A nanobody against the ribonuclease P protein component of a Hydrogenedentes bacterium

The nanobody covers a patch of this ribonuclease P protein made of one face of a helix, the adjoining beta strands, and nearby segments rich in lysine and arginine. Its CDR2 loop lies against the helix and the sheet, while CDR3 follows the strand that comes after the helix. Every structure and outcome here is a computational prediction, and none comes from an assay.

The target sequence is: MPGPQAFPRHERLTRKRDFETAFKSGRRSVGSAFICYVARRESQGRKFGFAVSRKVGTAVIRNRVKRYLREFFRTHRAQIDDDTHIVVVARPAAANAGYDQCVREMRRLLGEVEVMHG

The starting nanobody is: QVQLVESGGGLVQAGDSLTLSCAASGRTSNIIQMGWFRQHPGKEREFVASILIDADFTYYADSVKGRFTISRDDVKNMVYLQMNSLKPEDTAVYYCAAEDPSVGPRRPGQFDYWGQGTQVTVSS

The two are predicted to dock like this:
């Protein structure tokens, strides 16, 4: 069983081109704190990327938001379709979101783009 | 209801620079992406550049990478396209576009509002 605290390196979306593909051709859901972009990528595995710009706040705030998103995906990745790239954009309101609010919005947004099951 | 008005087009020589501006007005609070497209005579509009407002993320068509820069002034609701090292093949009508998910479908890259365009002509 993969460690529940680990965010596997192979599930990290790191290439700018892959972010661009998600932004250009995938599906999108929009919330108050986050925007989710989802692209189906056959045979490329499940991957997650985050865009948390300086508009969200200080480095401390941005790192907290990233930590919440990593924890969400770590604990929910089994419910997410394989061969799916997900990019989460944090909006300025994310600066004030607690973890529970993050989870509720992320579950709703991923449900709206039909990539979360179980 | 969003209106987009382009400005800054004109006739320039190859190698010159030009800055296009796009002013957004109306109910702009739900816009999440703005971009530039261009249309060569007899062809369909093609993507040039885009900026994702909340992500502060820009991306470009391959034909303009390294020469064009998109930027935004959030306070003024302005988007700019700085075009450097212009070539005759950059001659086109340039359109500003905006994506508003409150009025459009849930597909990224589907722009809901369009300006009337500004002509850029690059002579040899």
């Amino acid at each position: 069983m993969p460690g529940p605290q680990a965010f596997p390196r192979h599930e990290r979306l790191t290439r700018k081109r892959d972010f661009e593909t998600a932004f250009k051709s995938g599906r999108r859901s929009v919330g108050s704190a986050f925007i989710c972009y989802v692209a189906r990528r056959e045979s490329q595995g499940r991957k997650f990327g985050f865009a948390v710009s300086r508009k969200v706040g200080t480095a401390v705030i941005r790192n907290r938001v990233k930590r919440y998103l990593r924890e969400f995906f770590r604990t929910h990745r089994a419910q997410i379709d394989d061969d799916t790239h997900i990019v989460v954009v944090a909006r300025p309101a994310a600066a004030n979101a607690g973890y529970d609010q993050c989870v509720r919005e992320m579950r709703r947004l991923l449900g709206e783009v039909e990539v979360m099951h179980g | 209801q969003v209106q987009l008005v382009e400005s800054g087009g004109g006739l320039v020589q190859a190698g010159d620079s030009l800055t296009l501006s796009c002013a957004a007005s109306g109910r702009t609070s739900n816009i999440i992406q703005m971009g530039w497209f261009r249309q060569h005579p007899g062809k369909e509009r093609e993507f040039v550049a885009s900026i994702l407002i909340d992500a502060d993320f820009t991306y470009y068509a391959d034909s303009v990478k390294g020469r064009f820069t998109i930027s935004r002034d959030d306070v003024k609701n302005m988007v700019y396209l700085q075009m450097n090292s212009l070539k005759p093949e950059d001659t086109a009508v340039y359109y500003c576009a905006a994506e508003d998910p409150s009025v459009g479908p849930r597909r990224p890259g589907q722009f809901d509002y369009w300006g009337q365009g500004t002509q850029v002509t690059v002579s040899s």

Residues are numbered sequentially along each chain, without an antibody numbering scheme. All mutations are in the nanobody, and each new design is made from and compared with the best so far, called the working design.

With F57D+P108E, the modelled interface deteriorates sharply, and the nanobody can no longer be placed with confidence. In CDR2, F57 had rested against target K16, F19, E20 and F23. In CDR3, P108 had nestled among target F23, K24, G26, R27 and Y37. Burying carboxylates beside aromatic rings is probably costly, though either mutation could be responsible.

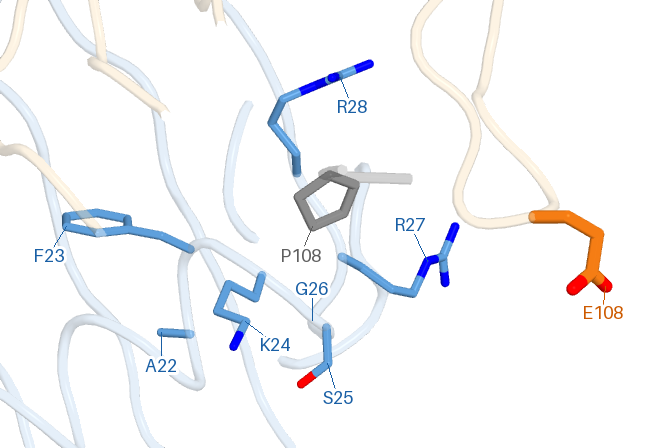
P108E, laid onto the earlier pose, is shown beside target F23, K24 and G26, with the old side chain gray, the new one orange and target residues blue. Throughout, dashed lines are the polar contacts of just the one model drawn; some don't hold up in repeat predictions, and the text doesn't count them.

T58Y+R107K ranks lower than the starting design. T58 in CDR2 had only grazed target K16, and R107 in CDR3 had brushed target G26 and R28. Neither replacement holds a steady contact. Nanobody P105 also loses its backbone hydrogen bond to target R28, and P108 leaves target K24, so these peripheral residues may matter through the loop shapes they support.

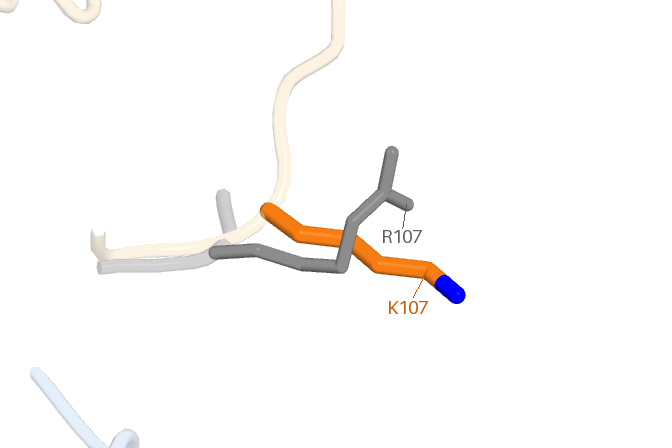
R107K is shown with the old binder laid onto the new pose, and no target residue is close enough to draw.

For I53T+D54K, predicted binding is greatly reduced, with no reliable pose. These CDR2 residues had made backbone hydrogen bonds, I53 to target K55 and D54 to target S53, and D54 had also formed a salt bridge with target R91. A lysine here would face positive neighbours, making repulsion a plausible cause, although the threonine may contribute.

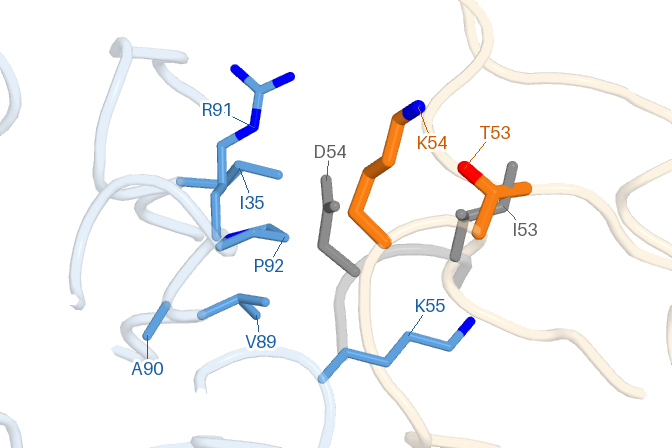
D54K and I53T are shown near target K55, V89 and R91.

I32W+F57M is predicted to be very harmful, and the model settles on no clear placement. I32 in CDR1 had fitted against target R28 and I35, where tryptophan may be too bulky. Methionine keeps position 57 nonpolar but gives up the flat ring that lay on the target helix. The two effects cannot be separated.

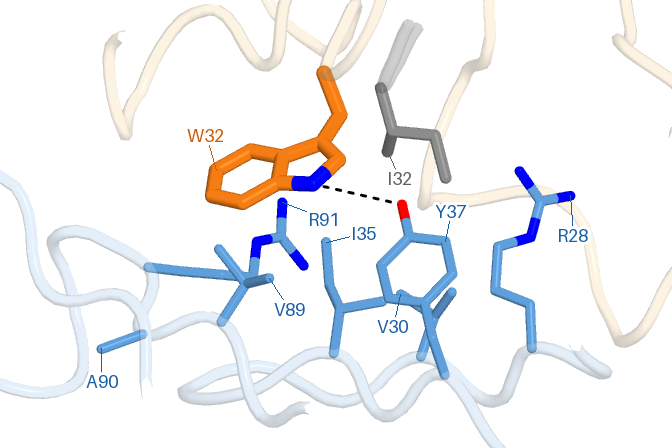
I32W is shown among target R28, V30, I35 and Y37.

A55L+D56G ranks far lower. In CDR2, the small A55 had touched target V89, whereas leucine meets target F23 and A51. Glycine gives up the faint contact of D56 with target S53. Nanobody I53 and D54 both lose their backbone hydrogen bonds, and D54 no longer rests against target R91. The larger side chain, the more flexible backbone, or both appear to displace the loop.

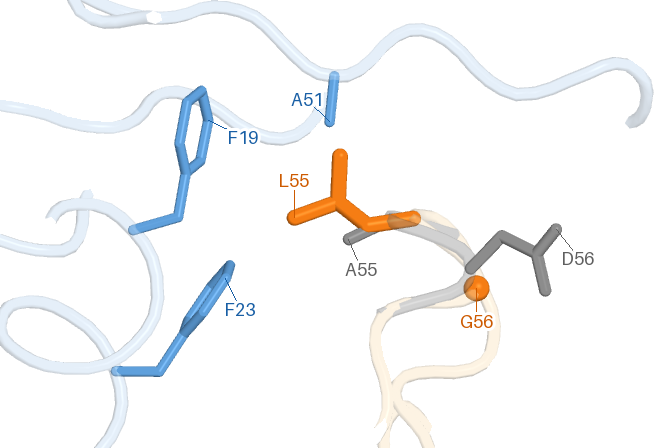
A55L and D56G are shown near target F19, F23 and A51, with the old binder laid onto the new pose.

With D56E+P108A, the modelled interface improves. The longer glutamate lies against target S53 and K55, bringing negative charge further into a basic region. A108 keeps contact with target F23, G26 and Y37 and adds a backbone-to-backbone hydrogen bond with G26. Alanine has an amide hydrogen to donate, which proline lacks, and that may explain the new bond. Nanobody T58 also gains a backbone hydrogen bond to target K16. This becomes the working design.

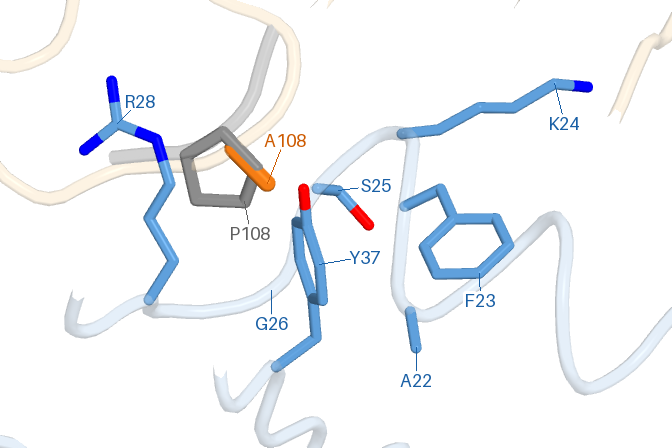
P108A is shown beside target F23, G26 and Y37.

Predicted binding is reduced by I53V+F57Y. Valine preserves the backbone hydrogen bond to target K55. Tyrosine still meets target K16, F19 and F23 but loses E20, and the neighbouring T58 loses its bond to K16. New contacts from nanobody F47 to target K24 and from Y59 to target F23 do not compensate. The added hydroxyl may shift the ring's seat on the helix.

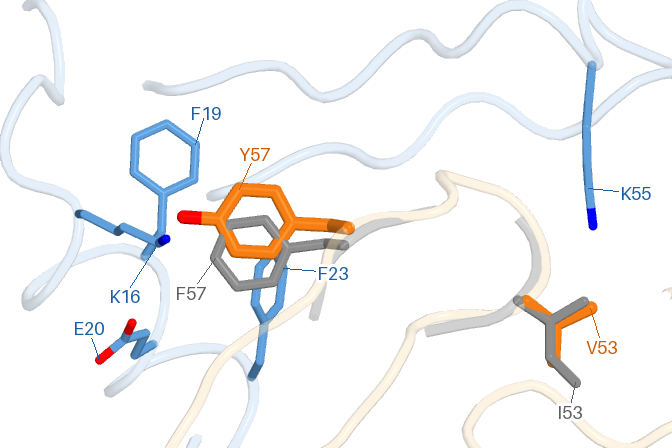
F57Y and I53V are shown with target K16, F19, E20, F23 and K55.

G104R+P105V is predicted to be helpful. In CDR3, G104 had no lasting contact, but R104 makes backbone hydrogen bonds with target R28 and V30 and a salt bridge with target E112. V105 trades the proline's backbone bond to R28 for contact with E112, while nanobody V103 gains a backbone bond to R28. There are apparent costs, including the approach of nanobody R106 to the like-charged R28 and the separation of A108 from target F23. On balance, the loop seems to pair better with the target strand, and both mutations join the working design.

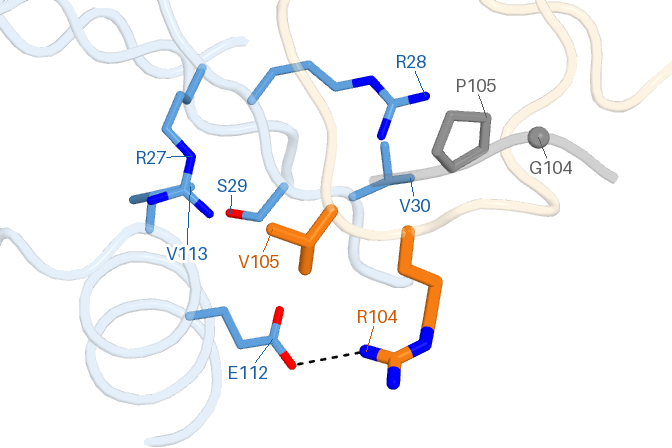
G104R and P105V are shown near target R28, V30 and E112, with the old binder laid onto the new pose.

L52I+P101S ranks higher and is carried forward. In CDR2, L52 had touched target F23 and Y37, and isoleucine keeps only F23. In CDR3, serine lies against target V30 much as proline did, while the adjacent D100 gains a backbone hydrogen bond to target R28. Removing the proline may let the loop settle, but the contacts do not establish which mutation helps.

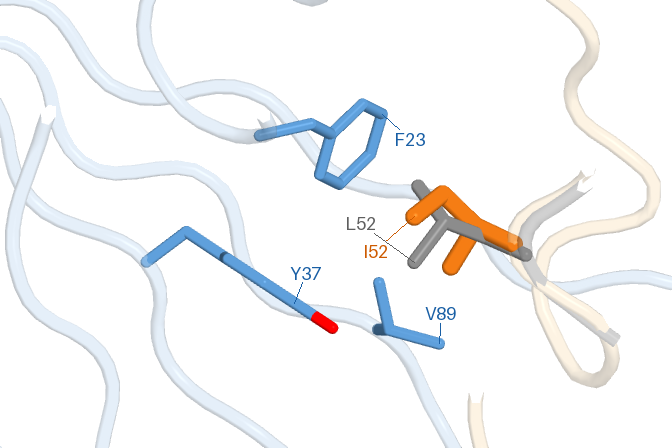
L52I is shown near target F23, Y37 and V89.

E56Q+V105S leaves predicted binding essentially unchanged, so the working design stands. Glutamine keeps the contacts with target S53 and K55 but lacks the salt bridge that E56 makes with target R54 in the working design. Serine replaces the valine's contact with hydrogen bonds to target R27 and the backbone of target E112. Nanobody D54 gains a salt bridge with target K55, so the gains may offset the loss.

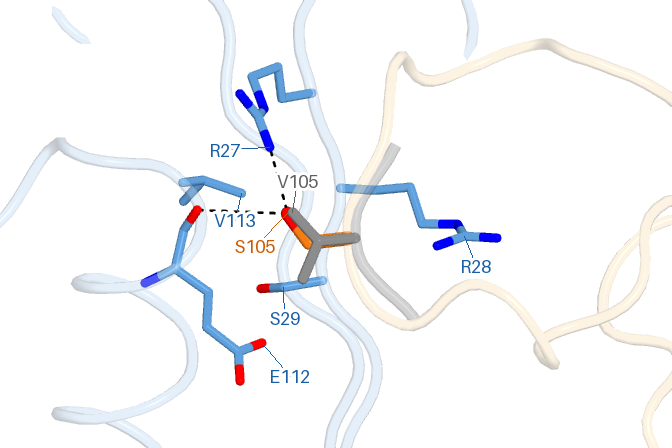
V105S is shown near target R27, R28 and E112.

I53V+R104L is predicted to be harmless, but offers no advance and is not kept. V53 again holds the backbone bond to target K55. Leucine loses the salt bridge with target E112, yet it escapes the like charge of target R108, leans on target V30, and retains backbone bonds to R28 and V30. Nanobody D100 loses its bond to R28, and framework K65 gains a salt bridge with target E20. Since I53V is tolerated here, F57Y is the likelier cause of the earlier decline.

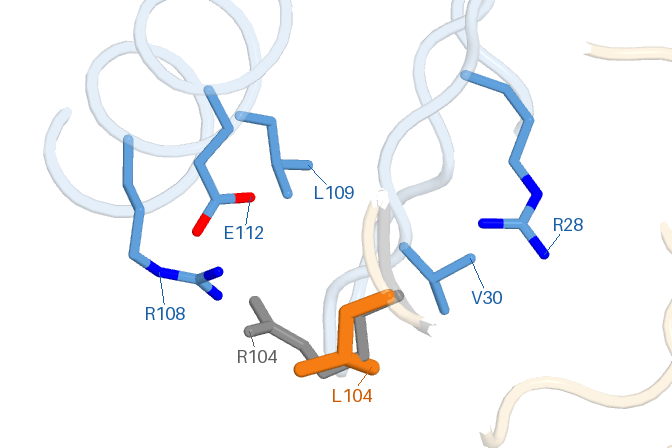
R104L is shown among target R28, V30, R108 and E112.

D54Q+R104L ranks about level with the working design, which stays. Glutamine keeps the backbone bond to target S53 and touches target P92 in place of R91, while L104 behaves as before. The salt bridge with R91 therefore looks dispensable. If lysine at 54 caused the earlier collapse, losing that bridge was probably not the whole reason.

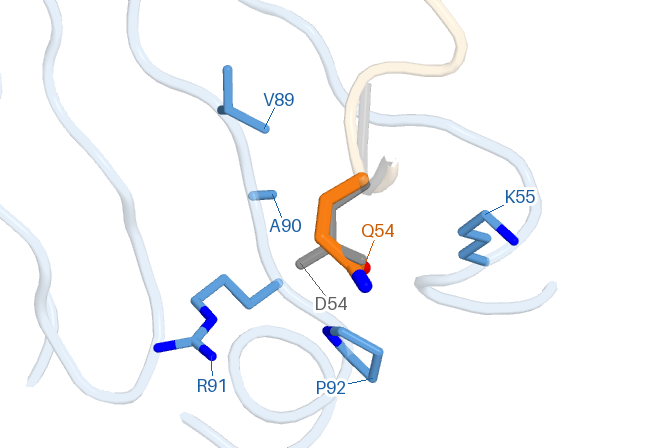
D54Q is shown near target K55, R91 and P92.

With E56D+R104T, the modelled interface holds about steady, and neither mutation is adopted. The shorter aspartate only skims target S53, losing K55 and R54. Threonine, like leucine, keeps the backbone bonds to target R28 and V30, which suggests that position 104 contributes mainly through its main chain. Reversing D56E at little apparent cost also hints that P108A supplied more of that pair's gain, though the surrounding sequence has since changed.

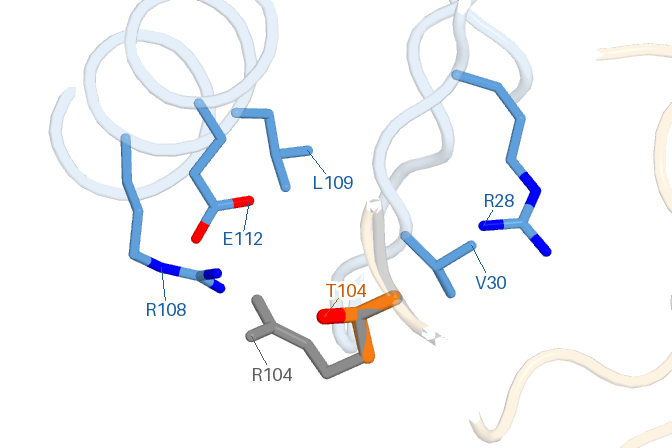
R104T is shown near target R28, V30 and E112.

Predicted binding is about the same with V105I+G109S, and the working design is retained. Isoleucine touches target E112 as valine did. In CDR3, S109 exchanges the glycine's backbone bond with target F23 for contact with target K24. Nanobody A108 loses its bond to target G26 and its contact with Y37. The contacts do not explain why these losses cost so little.

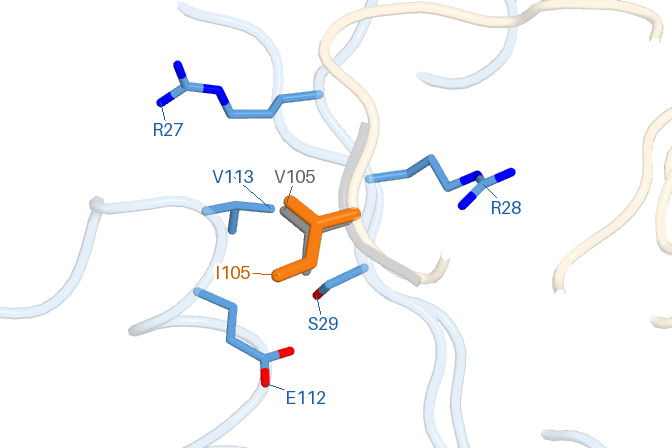
V105I is shown near target R27, E112 and V113.

Y59L+G109S is predicted to be neutral and is set aside. In CDR2, leucine covers the same target residues as tyrosine, E20, F23 and K24, so an aromatic ring seems unnecessary here. This time S109 hydrogen bonds to the backbone of target F23 as well as touching K24.

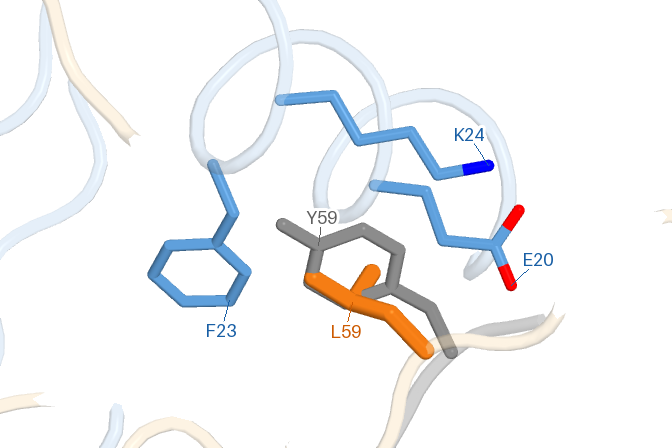
Y59L is shown against target E20, F23 and K24.

The best design overall carries L52I+D56E+P101S+G104R+P105V+P108A. It ranks far higher than the start, and its interface is predicted with confidence.

Its sequence is: QVQLVESGGGLVQAGDSLTLSCAASGRTSNIIQMGWFRQHPGKEREFVASIIIDAEFTYYADSVKGRFTISRDDVKNMVYLQMNSLKPEDTAVYYCAAEDSSVRVRRAGQFDYWGQGTQVTVSS

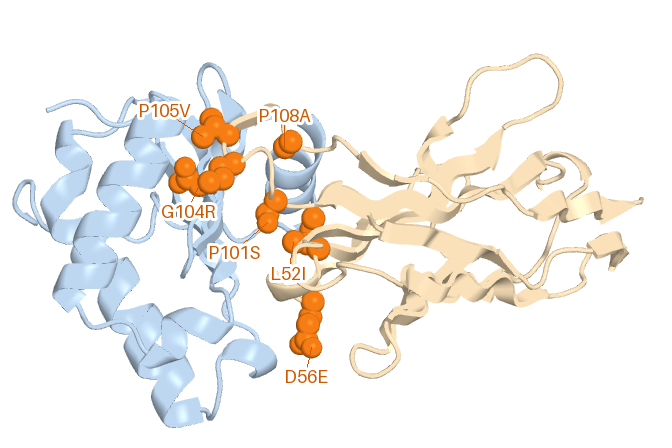
The whole final complex is shown with the target pale blue, the binder pale orange, and side chains that differ from the start as orange spheres.

The predictions favor a binder that covers the target helix around F19 and F23 with nonpolar side chains. At nanobody position 57 that means phenylalanine, since every design that replaces it ranks lower, albeit always with another mutation. Isoleucine suits 52, and either tyrosine or leucine serves at 59. Towards target S53, K55 and R91, the predictions favor preserved backbone bonds from positions 53 and 54, with isoleucine or valine at 53, alanine at 55, and acidic or neutral polar residues at 54 and 56.

Along target G26, R28 and V30, they favor a CDR3 whose backbone is available for hydrogen bonding, with serine at 101 and alanine at 108 in place of prolines, and considerable freedom of side chain at 104 and 105. The changes to avoid, each implicated only as part of a pair, are acidic residues at 57 or 108, positive charge at 54, extra bulk at 32, 55 or 58, glycine at 56, and lysine at 107.